Designing a minibinder against a Collinsella AraC/XylS-type protein

The target was an HTH araC/xylS-type domain-containing protein from Collinsella.

Target sequence: MLADLCAALITHLIRSNEPDIASQESVKKDSELVGRIHEYVAQHYREGRLSALADELGYDTSYLSAYIKRETAHTFKQLVNEERMRHAIRMLRNSQEPIYKIAQNVGISNLTQFYRRFHEYAGMTPQEYRTSPLR

Starting binder: NPAAAAGLFSEEERALLFEYLRREIRRDLEEDIKEDLDEEDPEGARRLEEELQRRAEENEEYDAEIIEEIIEEMEREAAAAAQ

Here is the predicted structure of the unmutated complex.
């Protein structure tokens, strides 16, 4: 009897404080959208383009650009570059591939651009990283 | 180069490569800045030059390190191809 009344009161309070159904669906959709953005970057960091992602998801490119910046605090290009650098680091540690081949493998054909992006990310050159001890 | 075992390129060749790579880095910076300014600033040309100079000065030491390593990589690849 008392337990039933408590359950009913708790259910009433939850219903009274529940967001609008459309609002809940919108929040859930936004969480899934961020996840899909990160999945795309993880799968397509070599060649991916924001316009292609927008087309795949059914969004206007300008809308998606603003959405990514708002939700992740990063541009699409920044997300892609971070993913490229993570892969470059693994290749530097796990292989003896020449640096220019690593750049090509992660989707950066311009070697000076690769060195600049890597130095911004790691604070050192790729060869210095390859030969440095772990901290 | 008196350290012939260390480098294939003469000092003159290294100086030419250094200047070439410095120009390439400046072009990369210009492209980055244009993308950053694309939608924000109708006075973009003036801000482009100011921002380019600012980033070039901030990165001067890093740019030299990058250029030296790229030249060393080119020397390593040239030495490997000569075998």
């Amino acid at each position: 009897m008392l337990a039933d009344l408590c359950a009913a009161l708790i259910t009433h309070l939850i219903r009274s404080n529940e967001p609008d159904i459309a609002s809940q669906e919108s929040v859930k959709k936004d969480s899934e959208l961020v996840g899909r953005i990160h999945e795309y970057v993880a799968q397509h960091y070599r060649e991916g383009r924001l316009s292609a992602l927008a087309d795949e998801l059914g969004y206007d490119t300008s809308y998606l650009s603003a959405y990514i910046k708002r939700e992740t605090a990063h541009t699409f290009k920044q997300l892609v570059n971070e993913e490229r650098m993570r892969h470059a680091i693994r290749m530097l540690r796990n292989s003896q591939e020449p640096i220019y081949k690593i750049a090509q493998n992660v989707g950066i054909s311009n070697l000076t651009q690769f060195y600049r992006r890597f130095h911004e990310y790691a604070g050192m050159t790729p060869q210095e990283y390859r030969t440095s001890p772990l901290r | 180069n008196p350290a012939a075992a260390a480098g294939l390129f003469s000092e003159e060749e290294r100086a030419l490569l250094f200047e070439y790579l410095r120009r390439e880095i400046r072009r990369d910076l210009e492209e980055d800045i244009k993308e950053d300014l694309d939608e924000e600033d109708p006075e973009g040309a003036r801000r482009l030059e100011e921002e380019l100079q600012r980033r070039a000065e901030e990165n001067e030491e890093y740019d030299a390190e990058i250029i030296e390593e790229i030249i060393e990589e080119m020397e390593r690849e040239a030495a490997a191809a000569a075998q």

Every structure and outcome here is a computed prediction, with no affinity measurement behind it.

Round 1. D32S+I70D made the binder far less likely to bind, by the model. Asp32, on the binder's first helix, had formed salt bridges with the target's Arg116 and Arg117, while Ile70, on the second, had packed against Thr112 and Tyr115. The variant could not be placed with confidence. Removing a paired charge and putting a new one into a packed site could each have been costly.

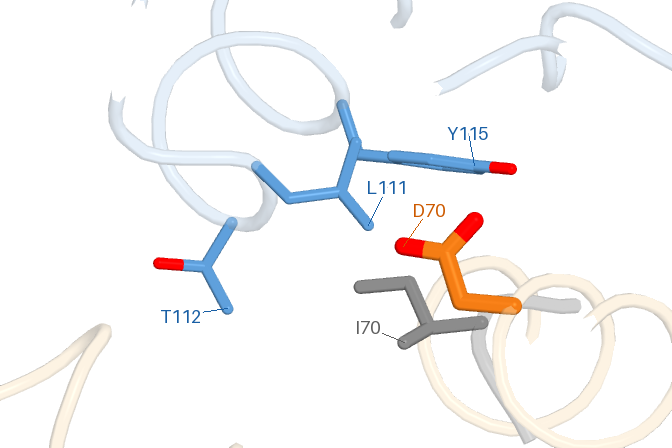
I70D laid onto the earlier design's pose, with the old side chain in gray, the new one in orange and the target's Leu111, Thr112 and Tyr115 in blue. Here and below, any dashes link polar atoms that lie close in one sampled model; a bond that most other predictions lack is treated as absent in the text.

Round 2. D32L+E65L was a predicted loss against the starting design. Leucine at 32 only grazed the target's Arg117, giving up the salt bridges. On the second helix, Glu65 had rested against the target's Thr125, close to the like charge of Glu128, whereas Leu65 made no lasting contact. Any relief from that repulsion apparently failed to cover what was lost.

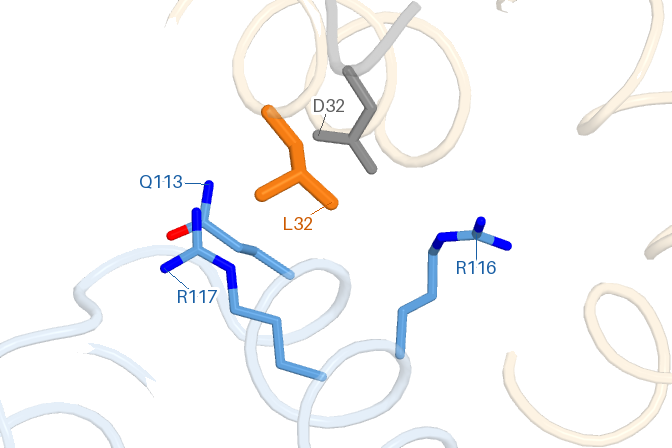
D32L beside the target's Gln113, Arg116 and Arg117.

Round 3. E24H+I66F was expected to hurt badly. The first helix's Glu24 had lain against the target's Thr112, and the second helix's Ile66 against Tyr115, Arg116 and His119. No reliable pose emerged. A phenyl ring may be too bulky for the isoleucine's site, though the histidine could also have been responsible.

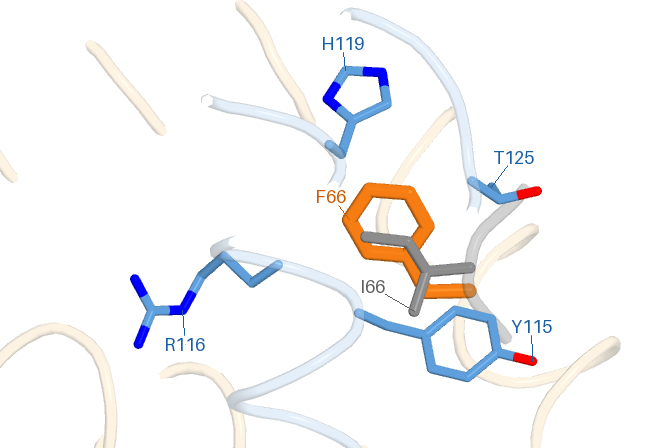
I66F with the target's Tyr115, Arg116, His119 and Thr125.

Round 4. E35D+D36E brought a predicted gain and became the current lead. Both residues sit at the end of the first helix. The shorter Asp35 kept the salt bridge to the target's Lys77, and neither acid at 36 made steady contact. Elsewhere, the binder's Asp28 lost its hydrogen bond to the target's Asn110. These contacts do not explain the improvement.

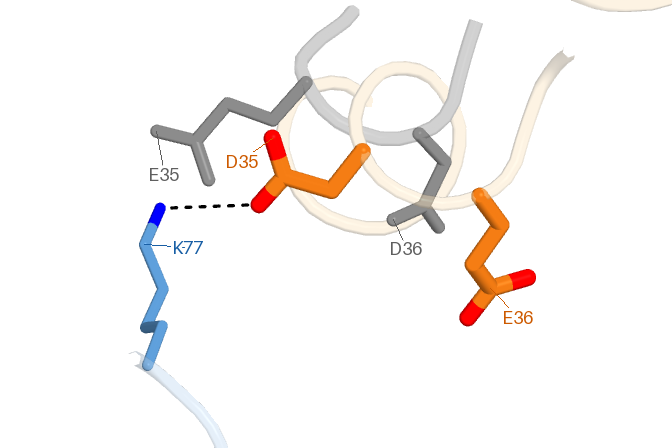
E35D+D36E near the target's Lys77.

Round 5. E69Q+I70V, in the second helix, was expected to help and was carried forward. Like the glutamate, Gln69 packed against the target's Tyr115, Thr125 and Gln127 and hydrogen-bonded to Thr125, though the bond to Gln127's backbone went. Val70 stayed against Leu111 and Tyr115 but left Thr112. On the first helix, Asp32 gained a salt bridge to the target's Lys77, and Glu24 a hydrogen bond to Asn110. Shedding a charge near the target's Glu128 may have helped, as may a smaller hydrophobic side chain that let the helices settle differently.

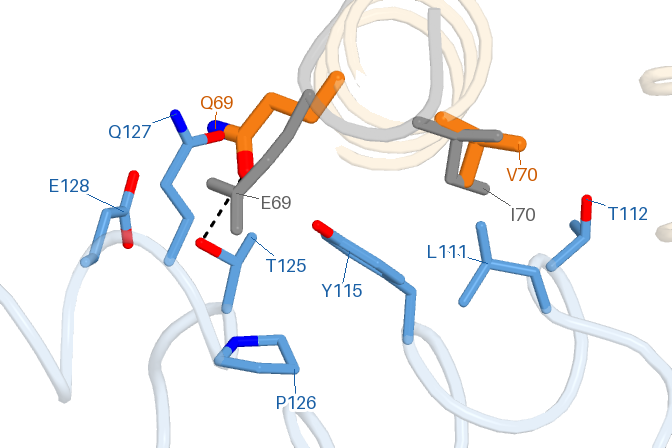
E69Q+I70V among the target's Leu111, Thr112, Tyr115, Thr125, Gln127 and Glu128.

Round 6. L21N+D38A came out as a large predicted loss. Leu21, on the first helix, had only brushed the target's Thr112, while Asn21 packed against it and formed a hydrogen bond. Loop position 38 had no steady contact in either form. However, hydrogen bonds in the current lead from Asp35 to the target's Thr75 and from Glu36 to Gln78 disappeared, suggesting that the far end of the helix had loosened.

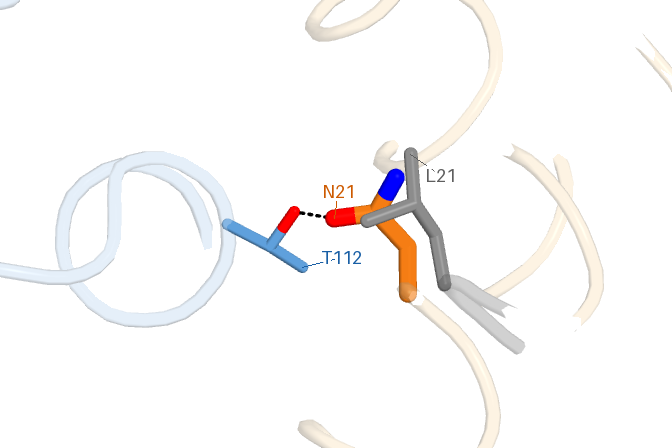
L21N next to the target's Thr112.

Round 7. With L21N+E65H, the model judged binding less likely. Asn21 again bonded to the target's Thr112, and His65 removed the like-charge pairing with Glu128 without finding a partner. The bonds to the target's Thr75 and Gln78 were lost again, along with one from the binder's Glu73 to the backbone of Ile99. Those losses may have outweighed the local benefits.

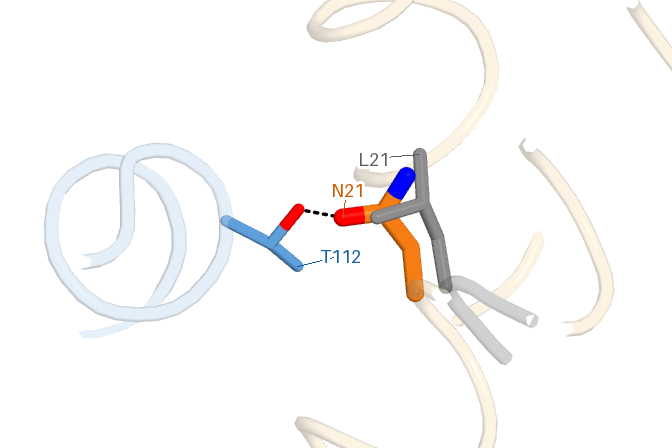
L21N and the target's Thr112.

Round 8. L21N+R55Q was expected to hurt. Position 55, on the second helix, had no steady target contact before or after. Asn21 made its bond to the target's Thr112, but Asp35 lost its hydrogen bonds to Lys69 and Thr75. The repeated pattern cast suspicion on the asparagine, although it was never tested alone. Leucine may support the binder's own helix and packing better.

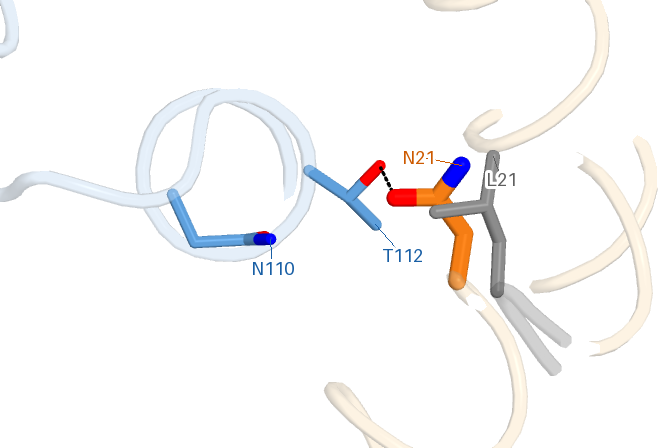
L21N with the target's Asn110 and Thr112.

Round 9. D32M+L37K left the design much less likely to bind, by the model. In the current lead, Asp32 formed salt bridges with the target's Lys77, Arg116 and Arg117, whereas methionine merely packed against Arg117. In the binder's loop, Leu37 had lightly touched the target's Lys69, and Lys37 had no lasting contact. Asp35 also let go of Lys69 and Thr75. Every replacement of Asp32 had come with a loss, consistent with this basic patch needing an acid.

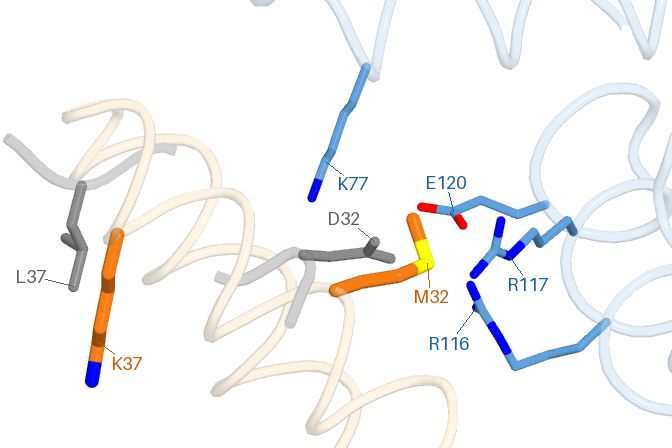
D32M+L37K with the target's Lys77, Arg116, Arg117 and Glu120.

Round 10. For Q69K+V70R, the prediction was a steep loss. Gln69's bond to the target's Thr125 and Val70's packing on Leu111 and Tyr115 gave way to a variant with no trustworthy pose. Charges of either sign at 70 had now accompanied this result, which suggests a site suited to a compact hydrophobic residue, though the lysine may have contributed.

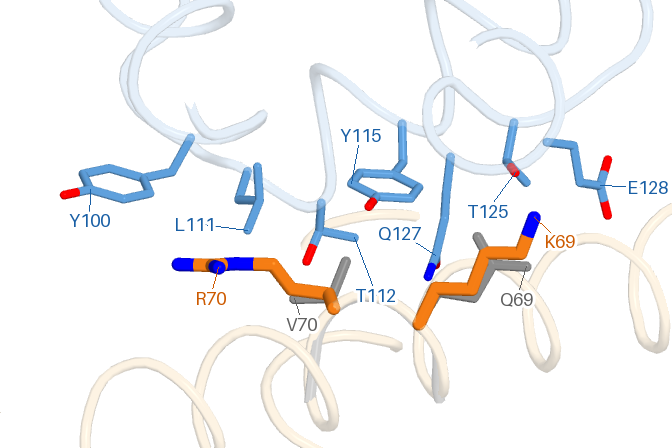
Q69K+V70R laid onto the earlier design's pose, with the target's Leu111, Thr112, Tyr115, Thr125 and Glu128.

Round 11. E24Q+D35N was expected to hurt a great deal. Each change turned a first-helix acid into an amide of similar size. Glu24 had hydrogen-bonded to the target's Asn110, but Gln24 only skimmed Asn110 and Thr112. Asp35 had bonded to Thr75 and, through the backbone, to Lys69, while Asn35 just brushed Lys77. Shape alone seemed insufficient, perhaps because carboxylates accept hydrogen bonds more strongly and complement the nearby positive charge.

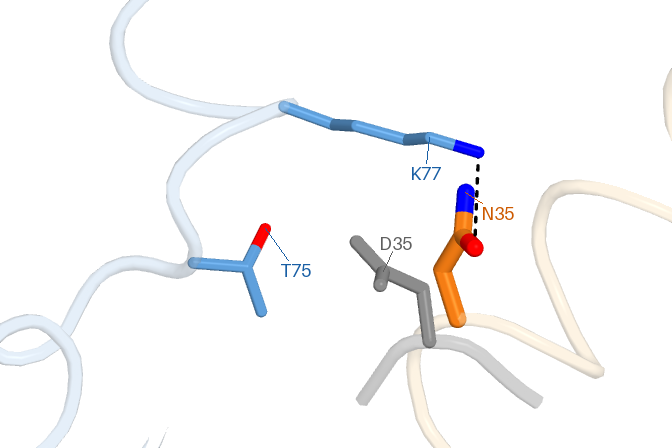
D35N near the target's Thr75 and Lys77.

Round 12. D28A+E31P, both in the first helix, produced a large predicted loss. Asp28 had hydrogen-bonded to the target's Gln113 and formed salt bridges with Arg116 and Arg117, while Glu31 scarcely reached Lys77. The model found no dependable placement. Alanine cannot make those polar contacts and proline tends to break helices, so either could account for it.

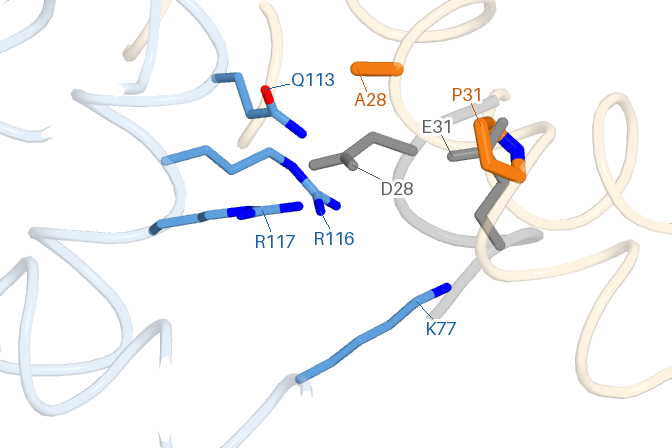
D28A+E31P with the target's Lys77, Gln113, Arg116 and Arg117.

Round 13. Y62I+E77M made binding more likely, by the model, and became the current lead. These second-helix positions kept their partners, with 62 against the target's His119 and 77 against Tyr100. The binder's Leu21, Glu24 and Val70 gained contacts with the target's Thr112, while Ile25 lost its own. Methionine may suit an aromatic ring better than glutamate does, and isoleucine may fit more easily than tyrosine, but their effects were not separated.

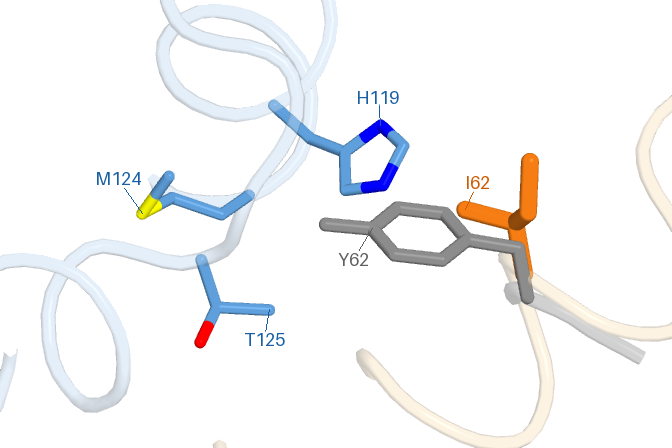
Y62I beside the target's His119, Met124 and Thr125.

Round 14. N1S+E31D left predicted binding about the same, and the current lead stayed. The binder's first residue had no steady target contact, and Asp31 grazed the target's Lys77 just as the glutamate had. Conservative changes at such peripheral sites seemed to matter little.

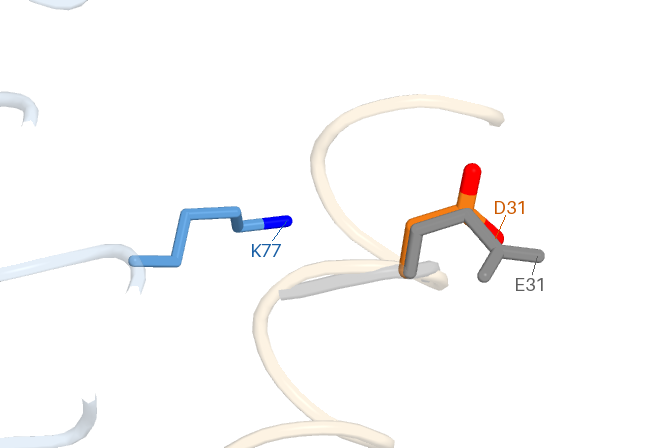
E31D near the target's Lys77.

Round 15. R55Q+D63Y, in the second helix, made little predicted difference and was not kept. Position 55 still had no target partner. Unlike the aspartate, Tyr63 packed against the target's Arg116, but the binder's Ile25 lost its contact there. Asp35 traded its bonds to the target's Lys69 and Thr75 for a salt bridge with Lys77. The exchanges may have cancelled out.

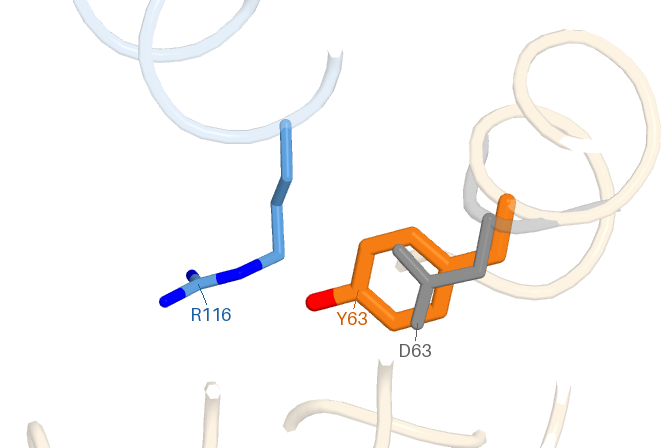
D63Y against the target's Arg116.

Round 16. L37M+E75D was about neutral, by the model, so the current lead stood. Loop residue 37 kept its backbone hydrogen bond to the target's Lys69, which does not require a particular side chain. Position 75, on the binder's second helix, made no steady contact as either acid.

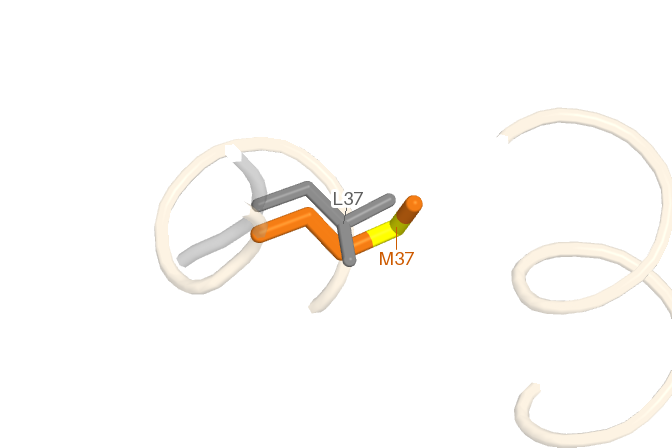
L37M, with no target residue close enough to be drawn.

The best design came from round 13 and carried E35D+D36E+Y62I+E69Q+I70V+E77M. By the model, it was far more likely to bind than the starting design, and its interface was predicted with confidence.

Final binder: NPAAAAGLFSEEERALLFEYLRREIRRDLEEDIKDELDEEDPEGARRLEEELQRRAEENEEIDAEIIEQVIEEMERMAAAAAQ

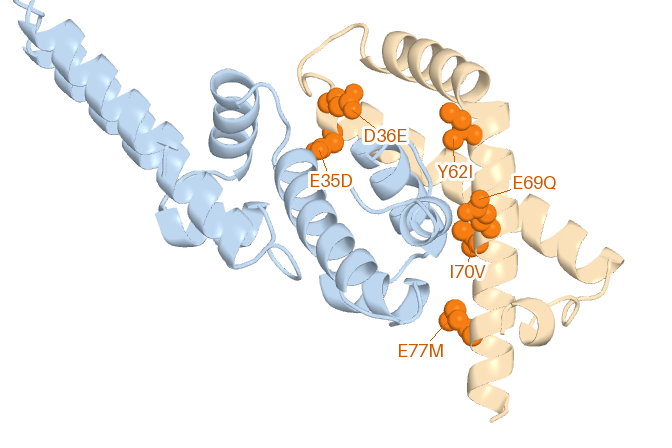
The whole final complex, with the target in pale blue, the binder in pale orange and side chains that differ from the start as orange spheres.

For this target, the predictions favor acids along the binder's first helix. Asp28 and Asp32 meet the target's Arg116 and Arg117, with Asp32 also reaching Lys77. Glu24 bonds to the target's Asn110 and Thr112, Asp35 to Thr75, and Glu36 to Gln78. Hydrophobic Leu21 and Ile25 rest against the target's Thr112 and Arg116, respectively.

On the second helix, they favor mostly hydrophobic side chains of moderate size: Ile62 on the target's His119, Ile66 on Tyr115 and Arg116, Val70 on Leu111, Thr112 and Tyr115, and Met77 on Tyr100. Polar anchors complete this face, with Gln69 bonding to the target's Thr125 and Glu73 to the backbone of Ile99 and Tyr100.

The predictions argue against neutralizing the binder's acids at 24, 28, 32 and 35, or introducing a charge at 70, a bulky ring at 66, proline at 31 or asparagine at 21. Since all changes came in pairs, these warnings are inferences. The model also gave no reward to designs that added a hydrogen bond at 21 or removed the like charge at 65 while losing contacts elsewhere.